# Reading a nanobody interface through its substitutions

An arginine sits near the end of a helix in our target, a bacterial carboxymuconolactone decarboxylase-like domain-containing protein. It offers a binder a charged tip, a long hydrocarbon stem and a polar backbone.

The target: MYYPKIYQKFIKRYPDLFESFKALGHQCRNAGPIPEKYQNLIKLGIAIGGDSRGAVMSGTRKALQSGASPEEIFHTVLLSLTTTGFPNMMGAMALVDEVIRSTSIDGREKDR

The starting nanobody (VHH): EVQLLESGGGEVQPGGSLRLSCAASGFTFSKYLMSWYRQAPGKQREWVSTINKKGRAFYAESVKGRFTISRDNAKNTLYLQMSSLRAEDTAVYYCAKPREDGFPIGPSDYSWGQGTLVTVKP

The two are predicted to dock like this:
């Protein structure tokens, strides 16, 4: 799993804070009945709304890992159109497409 | 012009193995991700697995650990190695290529093969 250098630096500097944050996230995920695949699609939608390249790409990988199909992931992006607007939705489409179509076996983005 | 021809289906006992093949023509095979879908009688077509152009594979939860997707770009062929087969894997298996002019959200966004039947005896 690839993380930006500033993110890695944060985790190394504040490991207890990071562990507490992860534990909160785990509790949120386990509090209700939504299966992991759909939790990841919901969180992908939230990442799209936050307009973060890293969060959208990471969210796409997590959705795939939990068994979401490419169709479900692209549909999640399309659903953001009327909430985040066309330019934001198209940016997310490009990022999701990049992860699904172009990510190498080692998980690194490579020139297409 | 896009043609996808699946083969390798048949009857197997529970716990058995099969290898499906999909011969592709009419497009530059190595430039596209390729997928397997399946459809059991009376059910909707269900995604099974995808392999992207760089060789990274993704799987539906129901088949992860039992099925392996692979591709041979020199032979324009997509494969699905199925093992530890179960009765619920009984279905027609389809090879799918995403259309260049679509976003792959629904069935009309793919070119489909004719399918190959896999039957796992109870």
């Amino acid at each position: 799993m690839y993380y930006p250098k500033i993110y890695q630096k944060f985790i190394k500097r504040y490991p207890d804070l990071f562990e507490s944050f992860k534990a909160l996230g785990h509790q949120c995920r386990n509090a209700g009945p939504i299966p992991e695949k759909y939790q990841n699609l919901i969180k992908l939608g939230i990442a799209i709304g936050g307009d973060s390249r890293g969060a959208v790409m990471s969210g796409t990988r997590k959705a795939l890992q939990s068994g979401a199909s490419p169709e479900e992931i692209f549909h999640t992006v399309l659903l953001s159109l009327t909430t985040t607007g066309f330019p934001n939705m198209m940016g997310a489409m490009a990022l999701v497409d990049e992860v699904i179509r172009s990510t190498s076996i080692d998980g690194r983005e490579k020139d297409r | 012009e896009v043609q996808l021809l699946e083969s390798g289906g048949g009857e197997v006992q529970p716990g058995g193995s099969l290898r499906l093949s999909c011969a592709a023509s009419g497009f530059t095979f190595s430039k596209y991700l390729m997928s397997w879908y399946r459809q059991a009688p009376g059910k909707q077509r269900e995604w099974v697995s995808t392999i992207n152009k760089k060789g990274r594979a993704f799987y539906a939860e129901s088949v992860k650990g039992r099925f392996t997707i692979s591709r041979d770009n020199a032979k324009n062929t997509l494969y699905l190695q199925m093992s530890s087969l179960r009765a619920e894997d009984t279905a027609v298996y389809y090879c799918a290529k995403p259309r260049e002019d679509g976003f792959p959200i629904g069935p009309s966004d793919y070119s489909w093969g004719q399918g190959t039947l896999v039957t796992v005896k109870p």

All structures and outcomes here come from computation, not measurement. Residues are numbered sequentially along each chain, without an antibody numbering scheme.

Initially, the binder's CDR2 loop lies along the target from Ile100 to Ser104, a stretch that includes that arginine, Arg101. CDR3 covers target Phe74, His75, Leu78 and Met93, while framework residues meet target Gly67 through Glu71. Each step modifies the current lead, beginning with the starting design, and is compared with it.

## Step 1: N52R+P98Y

If I had to sum up the prediction for N52R+P98Y, it would be "far worse". In the current lead, Asn52 hydrogen-bonds to the backbone of target Ile100 and Thr103 and rests against Arg101, whereas Pro98 in CDR3 makes no lasting contact. The variant cannot be placed reliably on the target. Arginine may be too long for this spot, though losing the proline could also reshape CDR3. Neither substitution is kept.

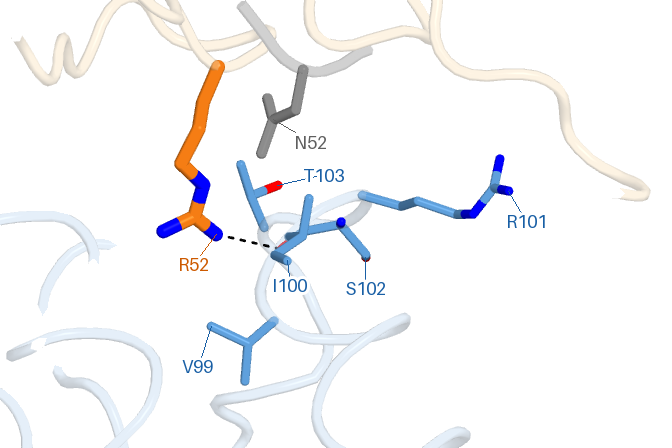
N52R beside target Val99 to Thr103, with the old side chain gray, the new one orange and target residues blue. These views use one predicted model apiece and draw its polar contacts as dashes; a bond that most other predictions lack is treated as absent in the text.

## Step 2: K53L

The K53L variant, modelled with the target, appears to be a stronger binder. Lys53 lies against target Arg112, but Leu53 settles against Arg101 and forms a backbone-to-backbone hydrogen bond with it. Leucine plausibly suits the arginine's stem while removing a positive charge from an already positive neighbourhood. This becomes the current lead.

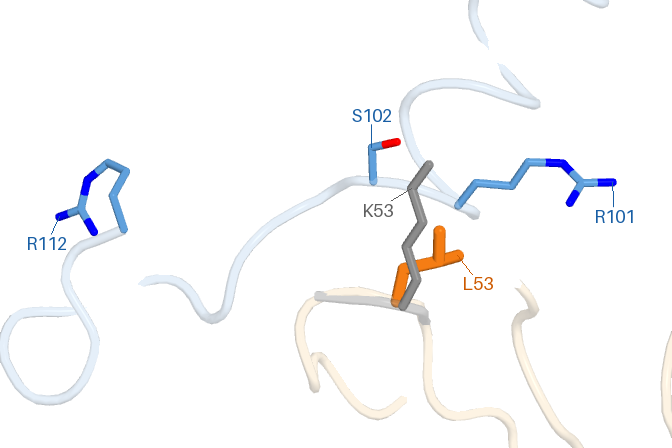
K53L with target Arg101, Ser102 and Arg112.

## Step 3: R56N+P104Y

With R56N+P104Y, the binder is expected to bind about as tightly. Arg56 lies across target Thr103, Ser104 and Ile105, while Asn56 touches Ser104 and hydrogen-bonds to the Thr103 backbone. In CDR3, Tyr104 keeps proline's contact with target Phe74 and adds a hydrogen bond to Asp97, but the binder's Ile105 leaves target His75. Gains and losses may cancel, and the current lead stays.

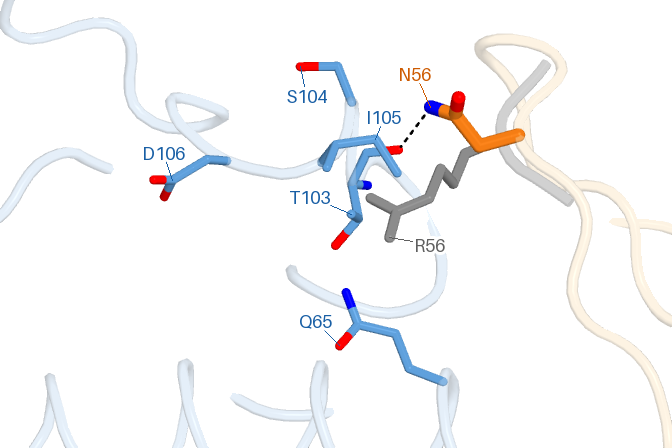
R56N near target Gln65 and Thr103 to Asp106.

## Step 4: R56E

In a word, the prediction for R56E is neutral. Glu56 trades arginine's packing along the target loop for a salt bridge with target Arg61. Since reversing the charge changes so little, position 56 apparently has no need to be positive. R56E is not carried forward.

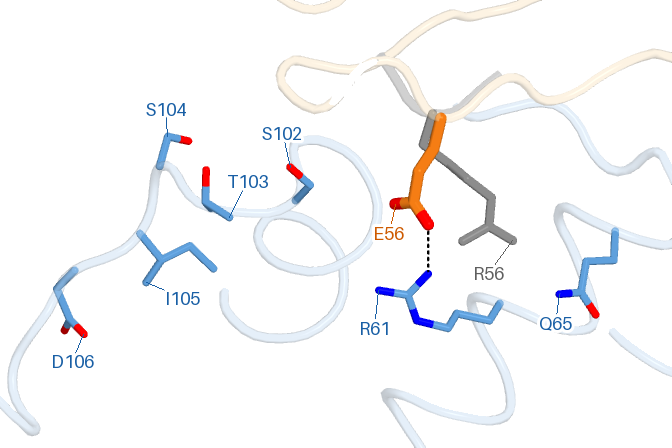
R56E with target Arg61, Gln65 and Ser102 to Asp106.

## Step 5: N52D+K54N

Modelled in complex, N52D+K54N looks like a much weaker binder. Asn52's backbone bonds and Lys54's contacts with target Ser102 to Ser104 give way to an uncertain binding arrangement. Aspartate lacks asparagine's hydrogen-bond donor, a plausible cause, although this pair cannot separate the two effects. Both are dropped.

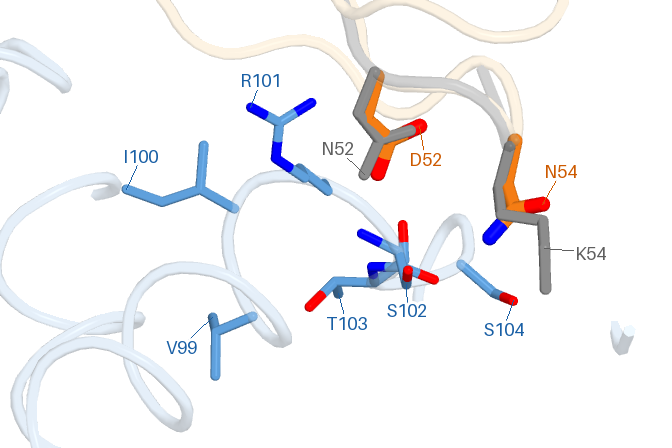
N52D+K54N laid onto the earlier design's pose, beside target Val99 to Ser104.

## Step 6: R56A+R99K

With R56A+R99K, binding is expected to tighten. Little Ala56 still reaches target Thr103 and Ile105, and position 99 in CDR3 has no steady contact before or after. Elsewhere, target Arg101 gains a backbone hydrogen bond with the binder's Asn52 and a salt bridge with the binder's Asp101. The loops may be settling closer, through either substitution or both. The pair joins the current lead.

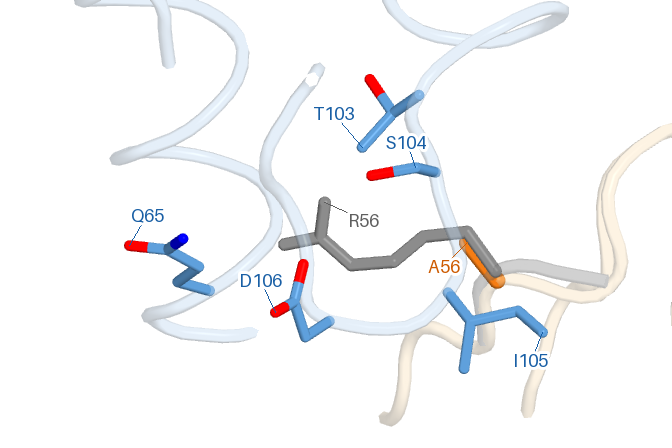
R56A near target Gln65 and Thr103 to Asp106.

## Step 7: K31Q+L53W+G106H

My short summary of the prediction for K31Q+L53W+G106H is "much worse". Gln31 in CDR1 loses a faint contact with target Arg101, and His106 in CDR3 only grazes Glu71, as glycine does. Trp53 stays against Arg101 and bonds to its backbone, and Lys54 gains a bond to the target's Ser102 backbone.

However, Arg101 loses its salt bridge and its packing with the binder's Asn52. Added bulk may disturb the fit despite the new bonds. None of the three is kept.

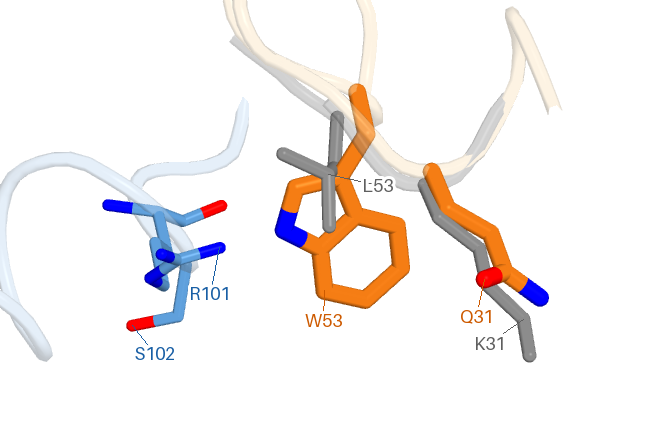
K31Q+L53W with target Arg101 and Ser102.

## Step 8: N52K+K54L+G55S

The modelled N52K+K54L+G55S variant seems a far weaker binder. In the current lead, Asn52 holds the target backbone, Lys54 meets target Ser102 and Gly55 brushes target Ile105. The variant has no trustworthy placement. Lysine may fit poorly at 52, or the CDR2 turn may need glycine's flexibility. The current lead stands.

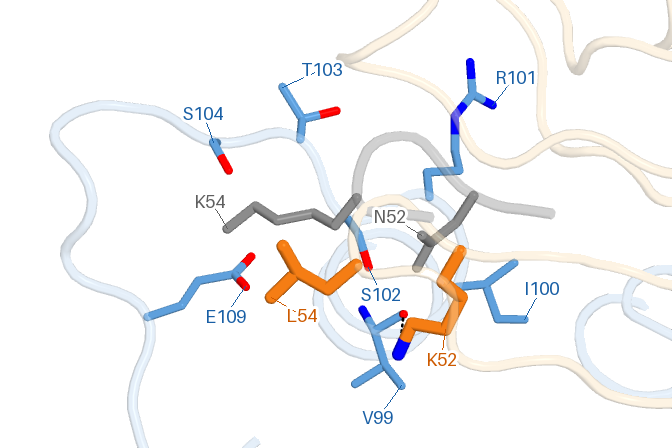
N52K+K54L with target Val99 to Ser104 and Glu109.

## Step 9: L53Q+G102S

With L53Q+G102S, the binder is expected to hold on about as well. Gln53 only skims target Arg101, Ser102 in CDR3 loses glycine's marginal contacts with target Phe74 and Asp97, and the salt bridge to Arg101 disappears. These losses do not explain the even result. The pair is set aside.

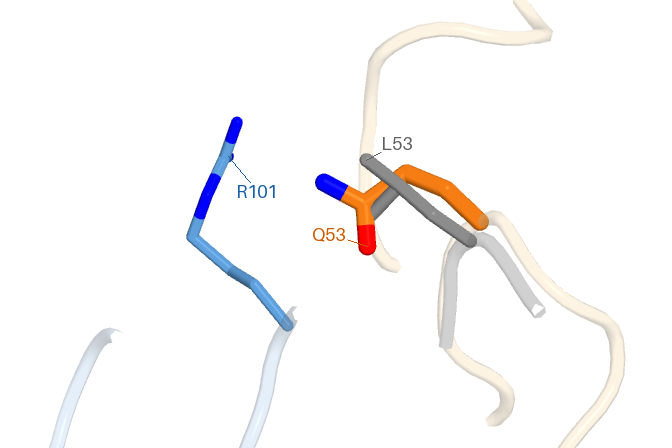
L53Q beside target Arg101.

## Step 10: N52T+A56R+Y59T

The computed verdict on N52T+A56R+Y59T is "far worse". These CDR2 substitutions replace Asn52 at the target backbone, Ala56 against target Thr103 and Ile105, and Tyr59 at the edge of target Gly67. No dependable complex emerges. Earlier designs accommodate Arg56, so suspicion falls more on the threonines, with Thr52 perhaps too short to reach the backbone. All are dropped.

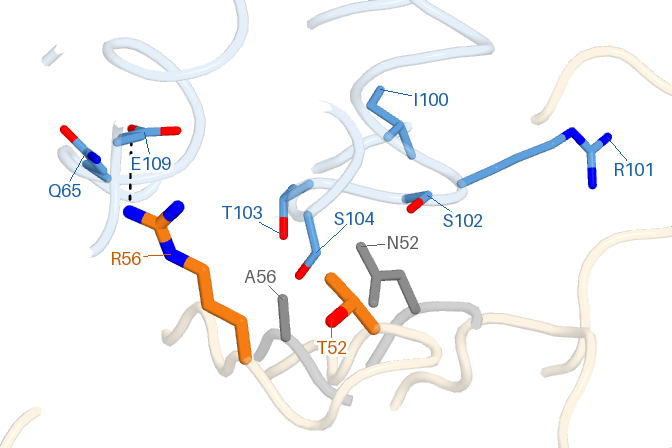
N52T+A56R with target Gln65, Ile100 to Ser104 and Glu109.

## Step 11: L33V+T50L+K54L

The L33V+T50L+K54L variant, modelled on the target, seems to bind more strongly. Val33 in CDR1 touches target Arg101 as well as Ile100. Leu50 and Leu54 keep their predecessors' target partners, Pro70 and Ser102, and leucine may suit the nonpolar proline ring better than threonine does.

Nearby, the binder's Phe58 gains target Gln65, Ala56 shifts from target Thr103 to Ser104, and Asn52 gives up its bond to the Arg101 backbone. All three substitutions enter the current lead, their individual contributions unresolved by this step.

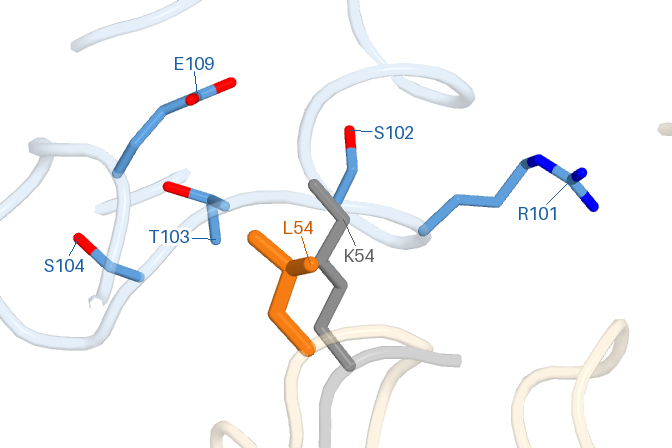
K54L with target Arg101 to Ser104 and Glu109.

## Step 12: M34I+A56G

With M34I+A56G, the binder is expected to bind less tightly. Ala56 sits against target Ser104 and Ile105, which glycine hardly reaches. Position 34 in CDR1 has no stable target contact either way, but its neighbour Val33 loses target Ile100. The missing methyl group, a CDR1 shift or both could be responsible. Neither substitution stays.

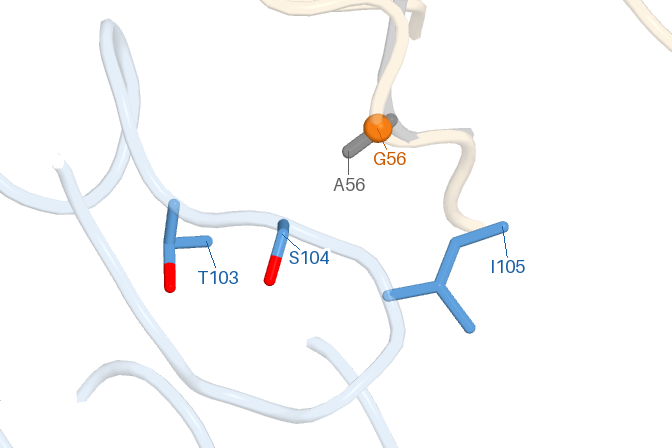
A56G beside target Thr103, Ser104 and Ile105.

## Step 13: L50K+L54Q+G102Y

Put briefly, L50K+L54Q+G102Y is predicted to be much worse. The leucines against target Pro70 and Ser102 turn polar, and a CDR3 glycine with no firm contact acquires a large ring. Burying lysine beside Pro70 could be costly, but the complex is too uncertain to assign blame. The current lead is unchanged.

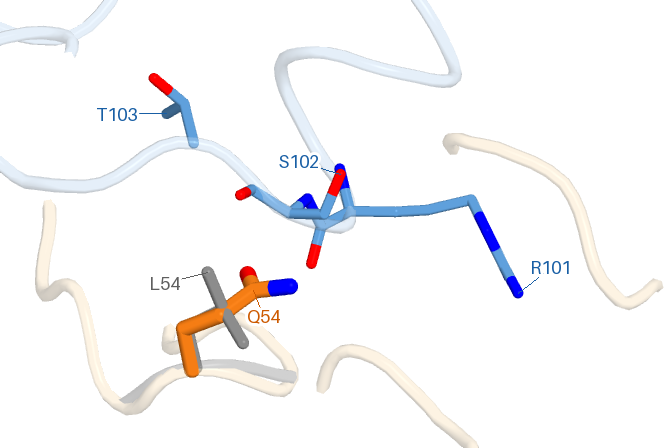
L54Q laid onto the earlier design's pose, beside target Arg101 to Thr103.

## Step 14: F58H+Y110I

In the modelled complex, F58H+Y110I appears to weaken binding. Phe58 spans target Leu64, Gln65 and Thr103, whereas His58 retains only Leu64. Ile110 in CDR3 lacks tyrosine's hydrogen bond to target Glu71 and scarcely meets it, and framework Trp47 loses target Gly67. Both original rings may supply useful coverage, and both remain in the current lead.

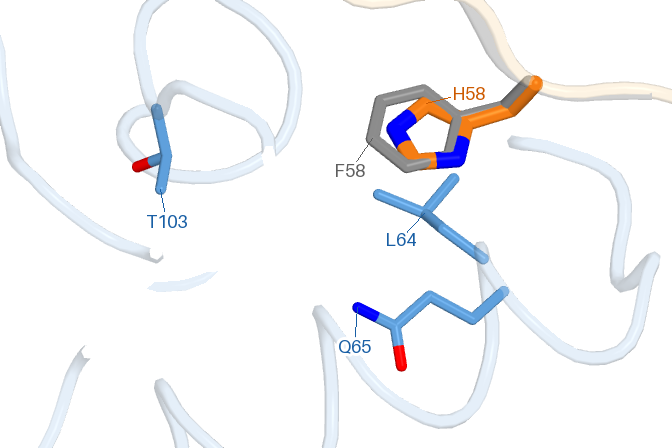
F58H with target Leu64, Gln65 and Thr103.

## Step 15: N52Q+F58W+G102A

With N52Q+F58W+G102A, binding is expected to be far looser. Gln52 bonds to the target backbone at Val99 and Ile100 instead of Ile100 and Thr103. Trp58 also loses Thr103, and Ala102 in CDR3 remains without a steady partner. The binder's Leu53 lets go of target Arg101, and Val33 of Ile100. Glutamine's extra methylene may push CDR2 out of register, though it is not tested alone. The variant is discarded.

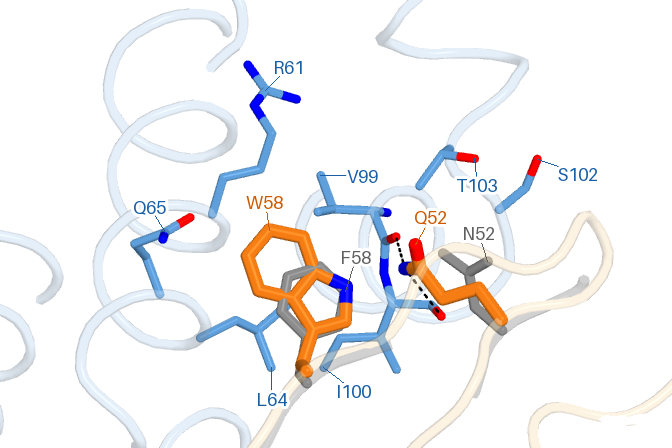
N52Q+F58W among target residues including Leu64, Gln65, Val99, Ile100 and Thr103.

## Step 16: V33L

If I had one word for the V33L prediction, it would be "worse". Both side chains touch target Ile100 and Arg101, but with leucine the binder's Ala56 loses target Ser104. This reversal isolates part of step 11 and supports keeping valine, whose smaller size may let neighbouring CDR2 seat better.

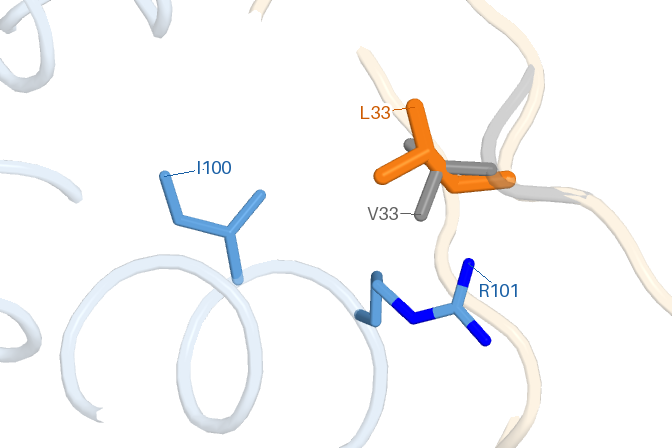
V33L beside target Ile100 and Arg101.

## Step 17: N52D

The N52D variant, modelled with the target, seems a far weaker binder. Asp52 loses the bonds to target Ile100 and Thr103 and holds no steady contact. Leu53 detaches from target Arg101 and Trp47 from Gly67, and a new backbone hydrogen bond from Lys99 to Arg101 does not compensate.

Aspartate is almost the same size as asparagine, which points to chemistry: an amide can donate hydrogen bonds to backbone carbonyls, while a carboxylate repels them. Asn52 stays.

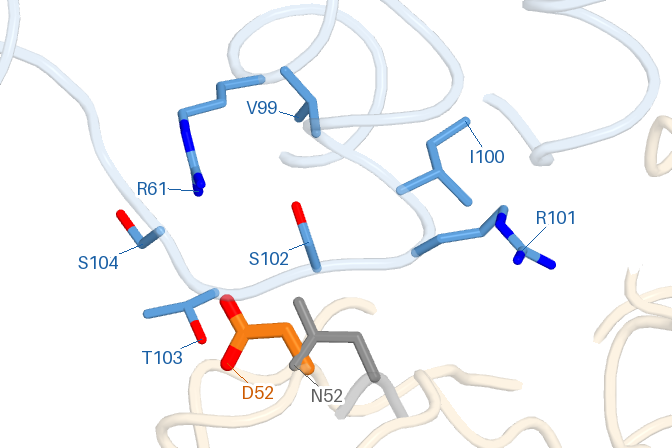
N52D with target Arg61 and Val99 to Ser104.

## What this target wants

The best design overall comes from step 11. It carries L33V+T50L+K53L+K54L+R56A+R99K and is predicted to bind far better than the start, with a confidently modelled interface.

Its sequence: EVQLLESGGGEVQPGGSLRLSCAASGFTFSKYVMSWYRQAPGKQREWVSLINLLGAAFYAESVKGRFTISRDNAKNTLYLQMSSLRAEDTAVYYCAKPKEDGFPIGPSDYSWGQGTLVTVKP

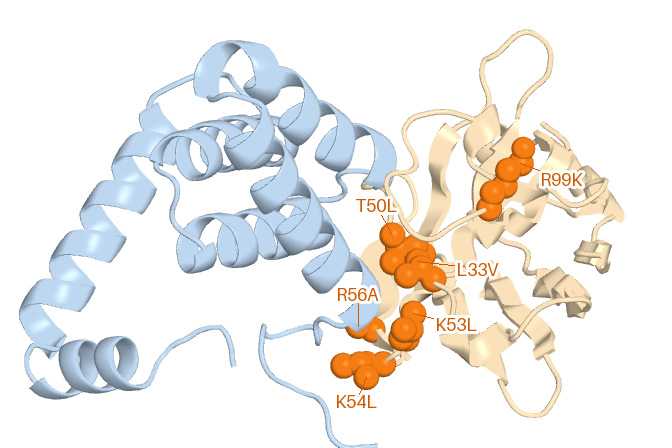
The whole final complex, with the target pale blue, the binder pale orange and side chains that differ from the start as orange spheres.

Above all, the predictions favor asparagine at binder position 52, bonding to the backbone of target Ile100 and Thr103. Every variant that replaces it fares far worse, although only aspartate is tested alone. Around target Arg101, they favor compact Val33 and nonpolar Leu53, each supported by a single substitution. Leu50, Leu54 and Ala56 are favored as parts of combinations, and position 56 tolerates either charge.

The rest of the modelled interface relies on binder aromatics: Trp47 over target Gly67 to Pro70, Phe58 on Leu64 and Gln65, and Tyr37 and Tyr110 hydrogen-bonding to Glu71. The binder's Phe103, Pro104 and Ile105 cover the hydrophobic target residues Met93, Phe74 and Leu78.

The clearest things to avoid are a change of charge or length at position 52 and the larger leucine at 33. More tentatively, since they appear only in combinations, the predictions disfavor lysine at 50, tryptophan at 53, glycine at 56, and giving up Phe58 and Tyr110.